# Meeting a Positively Charged Surface: A Nanobody on a Lysozyme-Inhibitor Domain

What are we trying to hold? The target is a C-type lysozyme inhibitor domain-containing protein from the bacterium Sphingomonas piscis. Proteins of this family are known for blocking lysozyme, an enzyme that cuts bacterial cell walls.

Target sequence: MKSSPWAIGLVALTMCLAGCDLYFSNLQIVNKADSRVVGLTISDGRKTWKLRDLDRGERVTFSGHLSGEGGPNISWTWRGRRFSEDGCYYTSGSPAKGTITIAGEKLRYRCQ

The binder is a nanobody, a single antibody domain that reaches its target mainly through three loops, CDR1, CDR2 and CDR3. Residues in both chains are numbered sequentially.

Starting binder sequence: QVQLVESGGGLVQVGGSLRLSCVVSGSISDLGYIGWYRQAPGKRREMVADIDDDGDTEYAGSVKGRFTISRDNAKKTSYLQMNNVKPEDTGVYYCRLAEDRSYWGQGTQVTVSS

Predicted starting complex, target first:
Amino acid sequence: MKSSPWAIGLVALTMCLAGCDLYFSNLQIVNKADSRVVGLTISDGRKTWKLRDLDRGERVTFSGHLSGEGGPNISWTWRGRRFSEDGCYYTSGSPAKGTITIAGEKLRYRCQ
Amino acid sequence: QVQLVESGGGLVQVGGSLRLSCVVSGSISDLGYIGWYRQAPGKRREMVADIDDDGDTEYAGSVKGRFTISRDNAKKTSYLQMNNVKPEDTGVYYCRLAEDRSYWGQGTQVTVSS
Repeated sequence: MKSSPWAIGLVALTMCLAGCDLYFSNLQIVNKADSRVVGLTISDGRKTWKLRDLDRGERVTFSGHLSGEGGPNISWTWRGRRFSEDGCYYTSGSPAKGTITIAGEKLRYRCQ
Repeated sequence: QVQLVESGGGLVQVGGSLRLSCVVSGSISDLGYIGWYRQAPGKRREMVADIDDDGDTEYAGSVKGRFTISRDNAKKTSYLQMNNVKPEDTGVYYCRLAEDRSYWGQGTQVTVSS
């Protein structure tokens, strides 16, 4: 039985893309601002996920597949104003992982 | 189930010191954001101090320089050292743990007398 480079490459690529948790982004978002954050969303430009509101110090974990390449857009409302920044960088082979801290008008990042 | 228990409250003279402790127990993997709030009679609960998982602290302006928050992750405990206490520091002090949601203790009474 001959080993086909196409079959080996296709199987390995398919198995990694189809079910490998290594390709899921995992981001913890923490509110370290002085008041409640509402309307918290994360977007890869194609989908937008709504996350729960966060009182000061509370955190939520996003786990999912982010399409494309770049930093996911994080949007939030704090003190009645809307803010938006891109989060931890990701690629097709390197999903976003880390902690994103909401510090009021800005984010702070500890990306992996 | 997460449970917070405060201790160390009581009567203290103006200018004195008191140390509050908050022990966290139950099904929790890590201490996250932990802090102290207080409620004076007839007033809303207000933040006094908190400390995050990196050890960064924040204080209400009325207590800055007099109170110190700390944490001991091995003991799952937060401390509030209250120095040079004033009559306005009187109230019920609550421990708060912020994780996936906020968890609260039952409170401990601090009474500052002259």

Where does the nanobody sit? The modelled site combines strand residues (Gln28, Val30, Asn31, Gly57, Glu58, Arg59, Arg110) with loop residues (Lys32, Arg52, Asp55, Arg56). Count the charges: arginines and a lysine dominate, with a few acids among them. What should a binder place opposite each?

Every structure and every effect on binding described here is computed, and none has been tested in the laboratory.

## The centre of CDR3 and the CDR1 aromatic

Trial 1. Problem: Ala98 of the binder sits in CDR3. What happens with lysine in place of Ala98?

Solution: The modelled interface deteriorates greatly, and the starting design remains the running best. Ala98 packs against the target's Gly57 and Glu58. With lysine the model settles on no reliable pose, so there are no new contacts to read. A likely reason is size: a long side chain has to fit where a very small one lies close to the target.

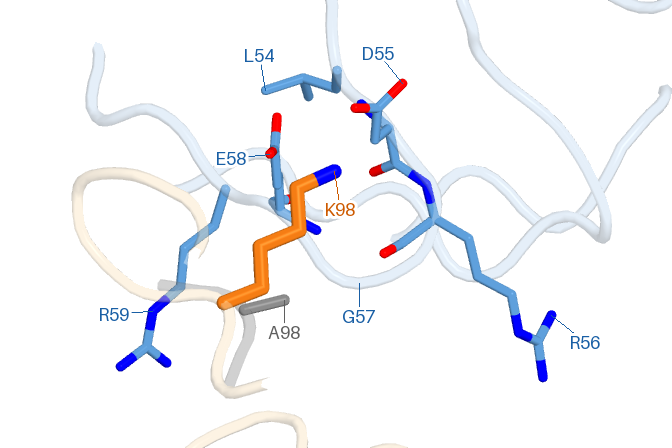
Lysine (orange) in place of the binder's Ala98 (gray), laid onto the earlier design's pose, with target residues including Arg56, Gly57, Glu58 and Arg59 in blue. Only one of the repeated predictions is pictured each time, with dashes for its possible hydrogen bonds; a bond that most other predictions lack is treated as absent in the text.

Trial 2. Problem: Tyr33 is the binder's aromatic residue in CDR1. What does serine in place of Tyr33 do?

Solution: A large predicted loss follows, so the running best is unchanged. Tyr33 packs on the target's Lys32, Arg56 and Gly57, and also hydrogen-bonds to Arg56. The serine variant gives no dependable pose. Serine is polar but small, so the missing ring surface probably matters here.

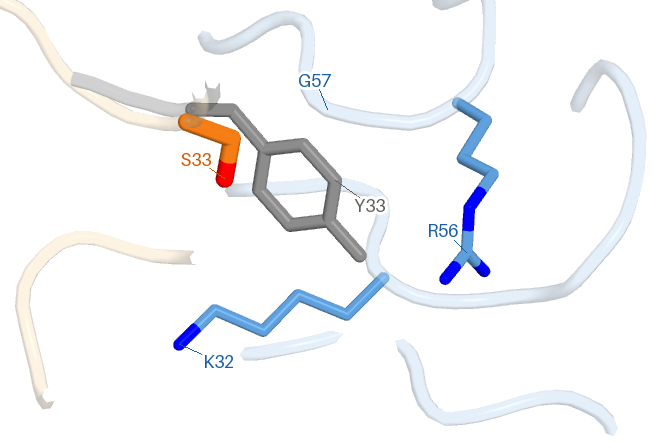
Serine in place of the binder's Tyr33, laid onto the earlier design's pose, near target residues Lys32, Arg56 and Gly57.

Trial 3. Problem: Further along CDR3 is the binder's Asp100. Can it give way to a large aromatic, tryptophan in place of Asp100?

Solution: This mutation is predicted to destabilize the complex, and the running best stays. In that design, the backbone of Asp100 hydrogen-bonds to the target's Arg52. With tryptophan the placement becomes too uncertain to say whether that bond survives. Tryptophan brings bulk and removes a negative charge near arginine, and either could plausibly contribute.

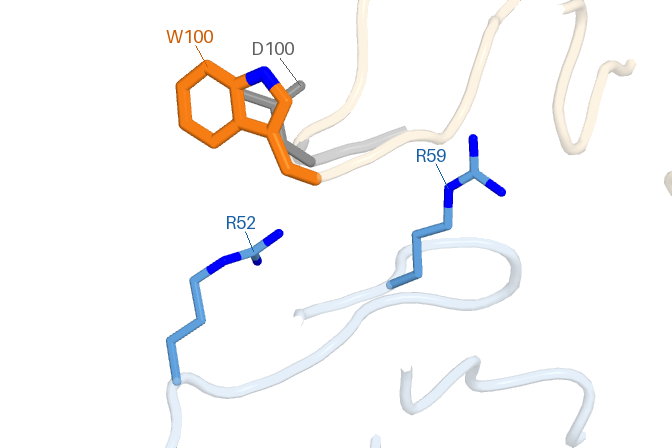
Tryptophan in place of the binder's Asp100, with target residues Arg52 and Arg59.

Trial 4. Problem: Next door is the binder's Arg101, also in CDR3. What follows from asparagine in place of Arg101?

Solution: The outcome is a predicted loss, and the running best does not move. Arg101 makes only slight contact with the target's Arg52 and Glu58, so little seems to be at stake, yet the variant has no trustworthy pose. One possible reason is the loss of a positive charge near the acidic Glu58, though such light contacts don't establish it.

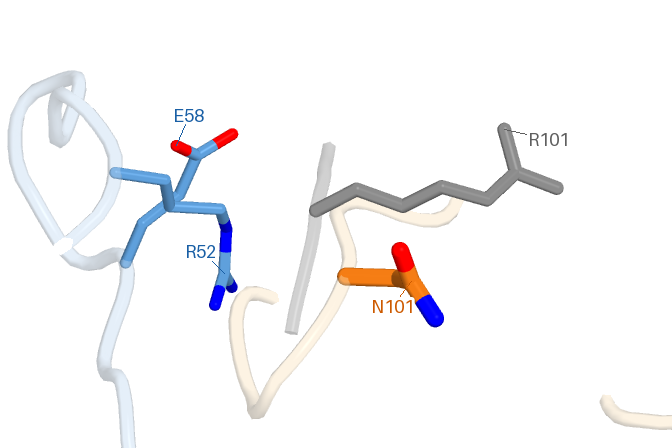
Asparagine in place of the binder's Arg101, near target residues Arg52 and Glu58.

## From the CDR1 ring to the acids of CDR2

Trial 5. Problem: Return to CDR1, where Tyr33 is still in place. What if only its hydroxyl goes, with phenylalanine in place of Tyr33?

Solution: The modelled interface improves, and this variant becomes the running best. The hydrogen bond to the target's Arg56 disappears, while the packing on Lys32, Arg56 and Gly57 remains. The ring therefore appears to matter more than the hydroxyl, an inference that also fits the serine result.

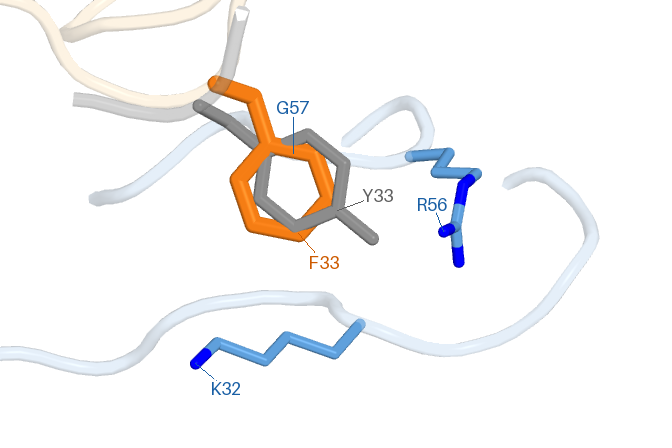
Phenylalanine in place of the binder's Tyr33, against target residues Lys32, Arg56 and Gly57.

Trial 6. Problem: Asp50 of the binder lies in CDR2. Asparagine has nearly the same shape but no charge. What does asparagine in place of Asp50 do?

Solution: It is predicted to destabilize the complex severely, and the phenylalanine design stays as the running best. Asp50 forms a salt bridge with the target's Arg56. Asparagine cannot form one, and no firm pose emerges. Since size barely changes, the lost negative charge is the likeliest cause.

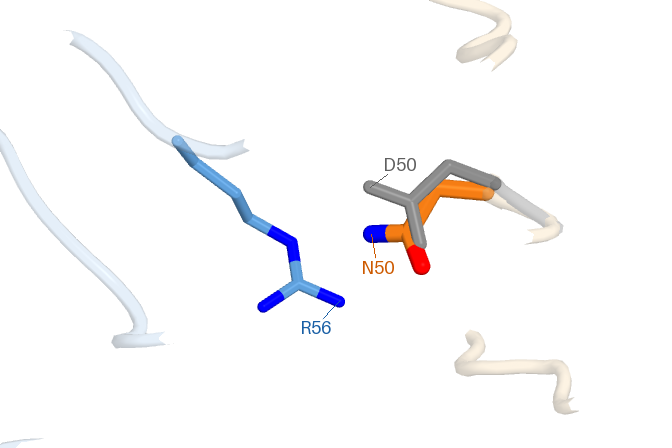
Asparagine in place of the binder's Asp50, laid onto the earlier design's pose, facing target residue Arg56.

Trial 7. Problem: Ala98 in CDR3 comes up again. Does a compact but rigid residue suit it, proline in place of Ala98?

Solution: There is a large predicted loss, and the running best holds. The alanine's packing on the target's Gly57 and Glu58 has no reliable counterpart in the variant, whose pose is unsettled. Proline restricts the backbone and is bulkier than alanine, so the loop may no longer fit as before.

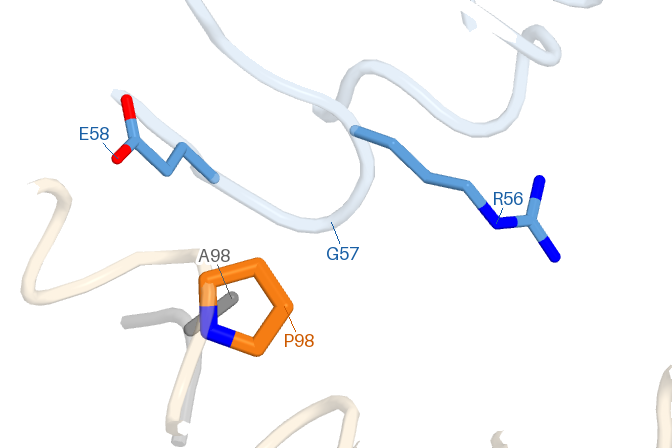
Proline in place of the binder's Ala98, laid onto the earlier design's pose, beside target residues Arg56, Gly57 and Glu58.

Trial 8. Problem: Asp30 of the binder is in CDR1. What does one extra carbon bring, with glutamate in place of Asp30?

Solution: The prediction is essentially level, so the mutation is not carried forward. Neither aspartate nor glutamate makes a lasting contact with the target in this setting. The charge is the same and nothing is visibly gained or lost, which fits the flat result.

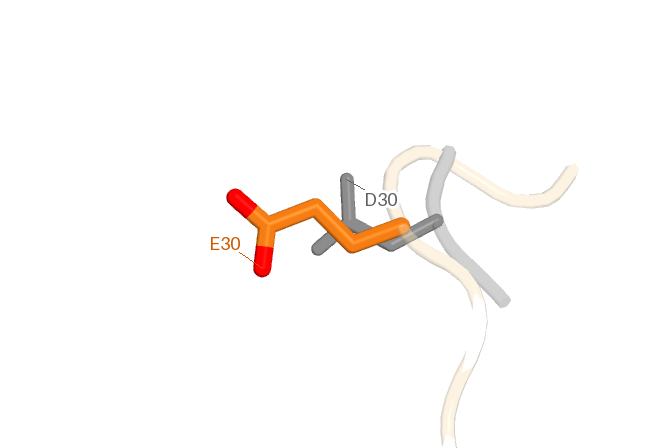
Glutamate in place of the binder's Asp30, with no target residue close enough to be drawn.

## The end of CDR3 and the reach toward Arg110

Trial 9. Problem: Asp100 of the binder now meets a gentler change than tryptophan. What does glutamate in place of Asp100 do?

Solution: A predicted gain results, and this design becomes the running best. The backbone hydrogen bond to the target's Arg52 is kept. Elsewhere, a salt bridge between the binder's Asp53 and the target's Arg59 is lost, so the contacts don't explain the improvement. Keeping a negative charge near arginine may help, and it separates this mutation from tryptophan.

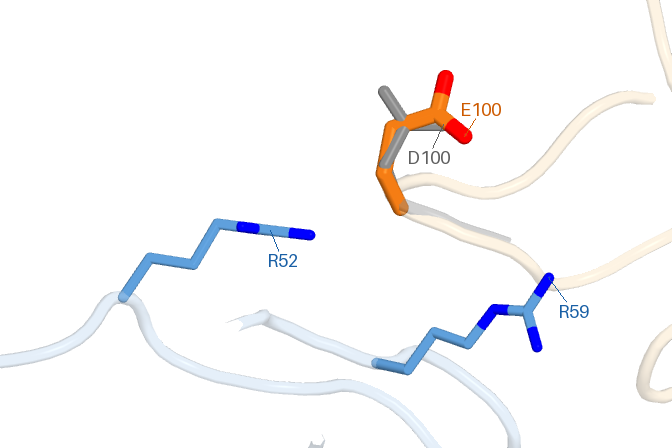
Glutamate in place of the binder's Asp100, near target residues Arg52 and Arg59.

Trial 10. Problem: What about Arg101 of the binder with something smaller still, serine in place of Arg101?

Solution: The modelled interface deteriorates, and the running best stands. Both arginine and serine only graze the target's Arg52 and Glu58, so the listed contacts look alike and don't account for the loss. As with asparagine, a positive charge near Glu58 has gone, which remains a tentative reason.

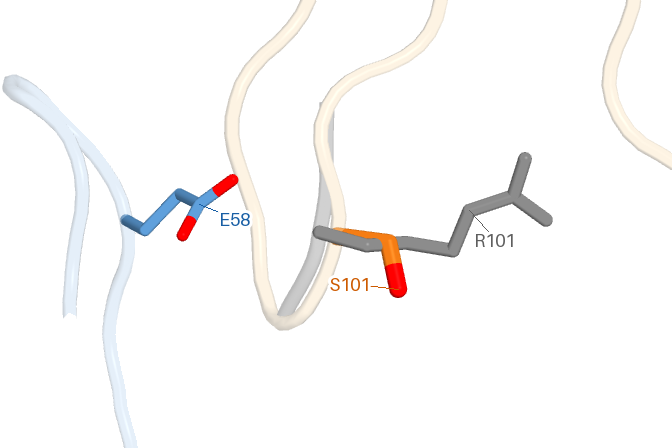
Serine in place of the binder's Arg101, near target residue Glu58.

Trial 11. Problem: Ala98 of the binder carries only a methyl group. Is even that needed, or will glycine in place of Ala98 serve?

Solution: The complex is predicted to be strongly destabilized, and the running best stays put. Packing on the target's Gly57 and Glu58 fades to light contact, with Arg59 also grazed. Phe33 no longer packs on the target's Lys32, and Glu99 loses its salt bridge with Arg59. Glycine has no side chain to pack and makes the loop more flexible, which may loosen its surroundings.

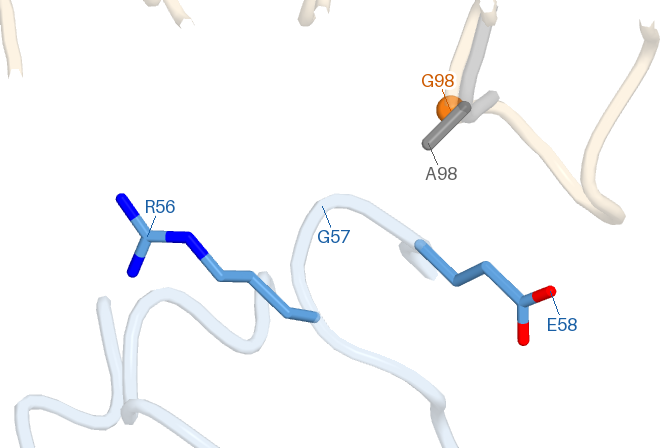
Glycine in place of the binder's Ala98, beside target residues Arg56, Gly57 and Glu58.

Trial 12. Problem: Asp54 of the binder is in CDR2. What follows when its charge is removed, with asparagine in place of Asp54?

Solution: A predicted loss, and no change to the running best. Asp54 has salt bridges with the target's Lys32 and Arg110; asparagine keeps only a hydrogen bond to Arg110. The neighbouring Asp53 also loses its salt bridge with Lys32. Loss of negative charge between basic residues is the probable reason.

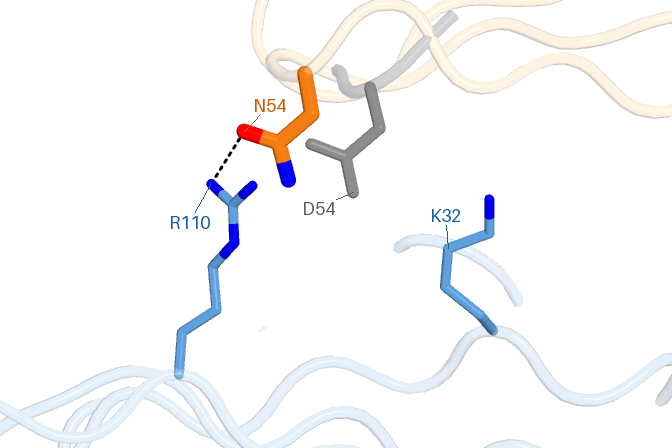
Asparagine in place of the binder's Asp54, near target residues Lys32 and Arg110.

## The Arg59 edge and the Lys32 corner

Trial 13. Problem: Two binder positions now change together: glutamate in place of Asp30 in CDR1, and leucine in place of Glu99 in CDR3. What does the pair do?

Solution: The modelled interface improves, and the double variant becomes the running best. Asp30 only brushes the target's Arg59, whereas Glu30 forms a salt bridge with it and a hydrogen bond to Gln28. Leu99 gives up the Glu99 salt bridge with Arg59 but keeps the backbone pairing there. In CDR2, Asp53 moves its salt bridge from Lys32 to Arg59, Asp56 gains one with Lys32, Asp54 loses its own with Lys32, and Asp52 stops packing on that lysine. The acids may be sharing the basic residues in a better arrangement, but the gain belongs to the pair.

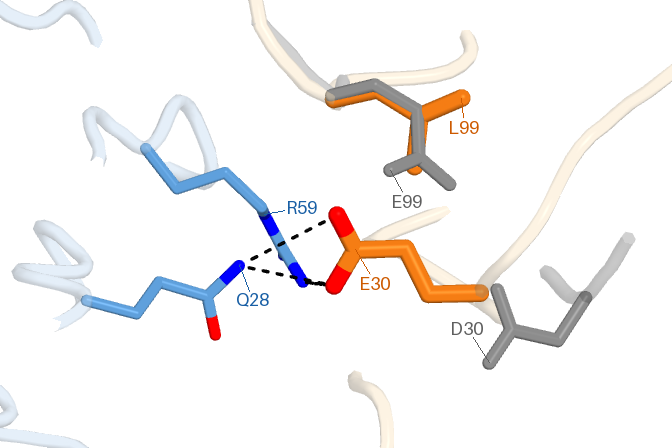
Glutamate in place of the binder's Asp30 and leucine in place of its Glu99, near target residues Gln28 and Arg59.

Trial 14. Problem: Another pair, both in CDR3: serine in place of the binder's Arg96, and alanine in place of its Ser102. Can the interface spare these polar side chains?

Solution: The predicted loss is large, and the running best is retained. The side chain of Arg96 hydrogen-bonds to the backbone of the target's Arg56, while Ser102 bonds to Glu58 through both backbone and side chain. No confident placement remains after the change. Lost hydrogen bonding is a reasonable suspect, but the trial cannot divide the blame.

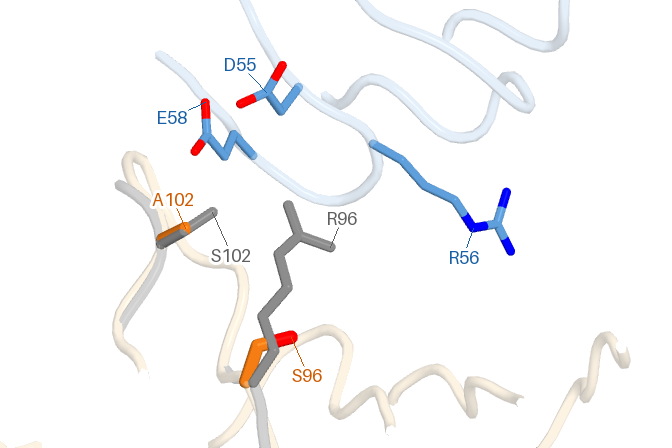
Serine in place of the binder's Arg96 and alanine in place of its Ser102, laid onto the earlier design's pose, near target residues Asp55, Arg56 and Glu58.

Trial 15. Problem: Asp53 of the binder is in CDR2. What if its charge is reversed, with arginine in place of Asp53?

Solution: The modelled interface deteriorates badly, and the running best is kept. Asp53's salt bridge with the target's Arg59 vanishes, and the new arginine merely grazes Gln28. Glu30 loses its bonds to Gln28 and Arg59, and Asp56 its salt bridge with Lys32, though Asp52 now packs on that lysine. Positive charge facing positive charge probably repels.

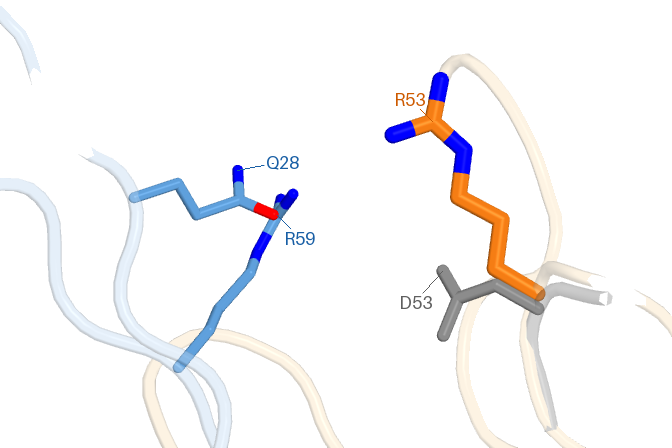
Arginine in place of the binder's Asp53, near target residues Gln28 and Arg59.

Trial 16. Problem: Beside it is the binder's Asp52. What does a neutral, longer side chain do, with glutamine in place of Asp52?

Solution: It brings a large predicted loss, leaving the running best as it is. The salt bridge with the target's Lys32 is replaced by packing alone. Asp54 turns from Arg110 to Lys32, Phe33 stops packing on Lys32, and Glu30 loses its hydrogen bond to Gln28. Removing the negative charge beside lysine is the likely trigger.

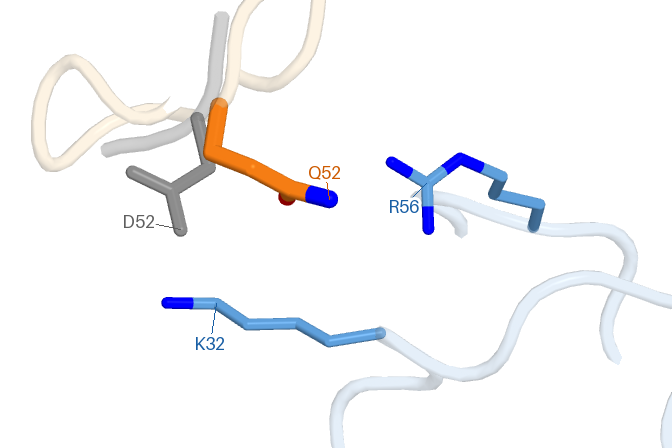
Glutamine in place of the binder's Asp52, near target residues Lys32 and Arg56.

Trial 17. Problem: Leu99 of the binder sits in CDR3, close to an arginine. Does an acid do better, with aspartate in place of Leu99?

Solution: The mutation is predicted to destabilize the complex, and the running best remains. Aspartate does form a salt bridge with the target's Arg59, and the backbone pairing persists. Yet Glu30 loses its hydrogen bond to Gln28, and Asp56 its salt bridge with Lys32, while Asp54 gains one there. Crowding another negative charge among the binder's acids may cost more than it returns.

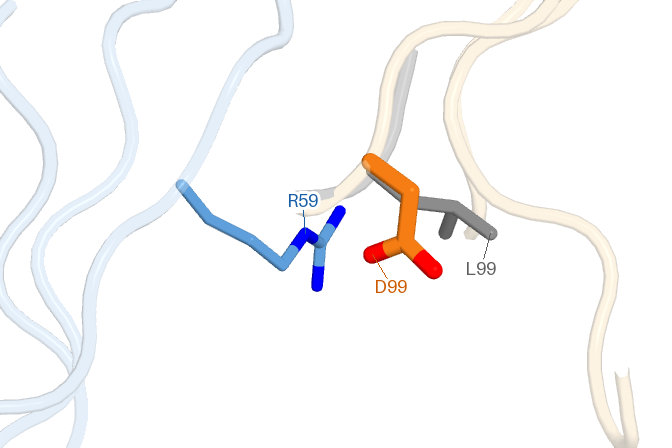
Aspartate in place of the binder's Leu99, near target residue Arg59.

Trial 18. Problem: And an aromatic at the same CDR3 position, tyrosine in place of Leu99?

Solution: Again there is a predicted loss, and the running best is unchanged. Tyrosine packs on the target's Arg59 and keeps the backbone pairing, but Glu30 loses its contacts with Gln28 and Arg59, and Ala98 no longer packs on Glu58. The larger side chain may be displacing its neighbours.

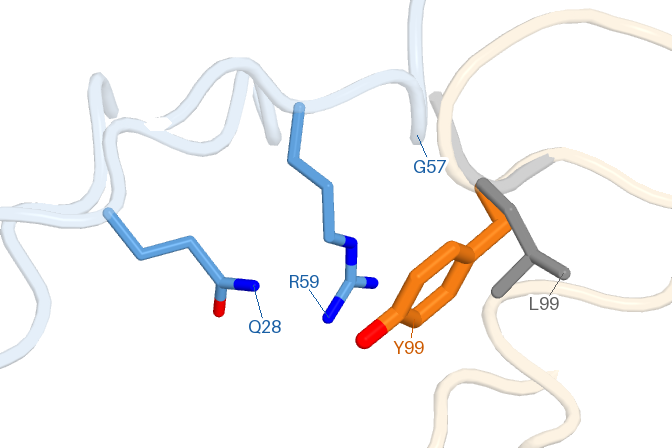
Tyrosine in place of the binder's Leu99, near target residues Gln28, Gly57 and Arg59.

## The whole interface

Which design stands at the end? It is the one carrying Phe33, Glu100, Glu30 and Leu99, predicted to be far better than the start, with a confidently modelled interface.

Final binder sequence: QVQLVESGGGLVQVGGSLRLSCVVSGSISELGFIGWYRQAPGKRREMVADIDDDGDTEYAGSVKGRFTISRDNAKKTSYLQMNNVKPEDTGVYYCRLALERSYWGQGTQVTVSS

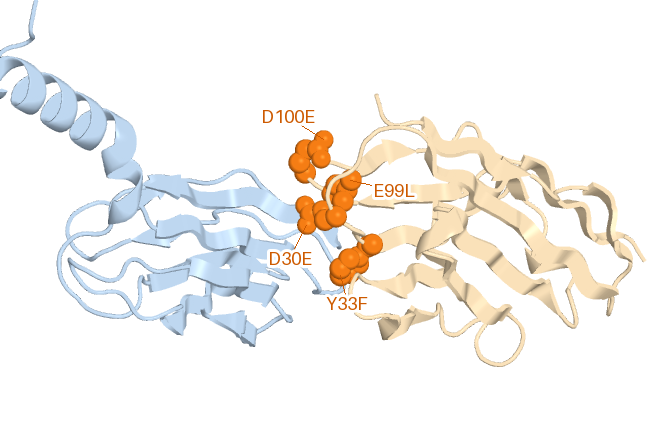
The whole final complex, with the target in pale blue, the binder in pale orange, and the side chains that differ from the start as orange spheres.

## What this target wants from a binder

What do the predictions favor? First, negative charge in CDR2, matched to the target's basic residues: Asp50 to Arg56, Asp52 to Lys32, Asp53 to Arg59 and Asp54 to Arg110. Neutral replacements at 50, 52 and 54 lose ground, as does reversed charge at 53.

Second, a flat aromatic ring at binder position 33, where phenylalanine is favored over tyrosine and serine fares badly. Third, alanine at 98: lysine, proline and glycine all bring large predicted losses.

At position 100, glutamate is favored over aspartate, and tryptophan is not. Arg101 is best kept, although its contacts don't show why. Arg96 and Ser102 look worth keeping as hydrogen-bonding residues, but they were changed only together.

Around the target's Arg59, the favored arrangement is Glu30 with Leu99. Their separate shares are unknown: Glu30 alone made no difference in an earlier background, while aspartate or tyrosine at 99 is worse beside Glu30. The broader caution is to avoid giving up acids that face basic residues, and not to assume that one more contact with Arg59 means a better predicted complex.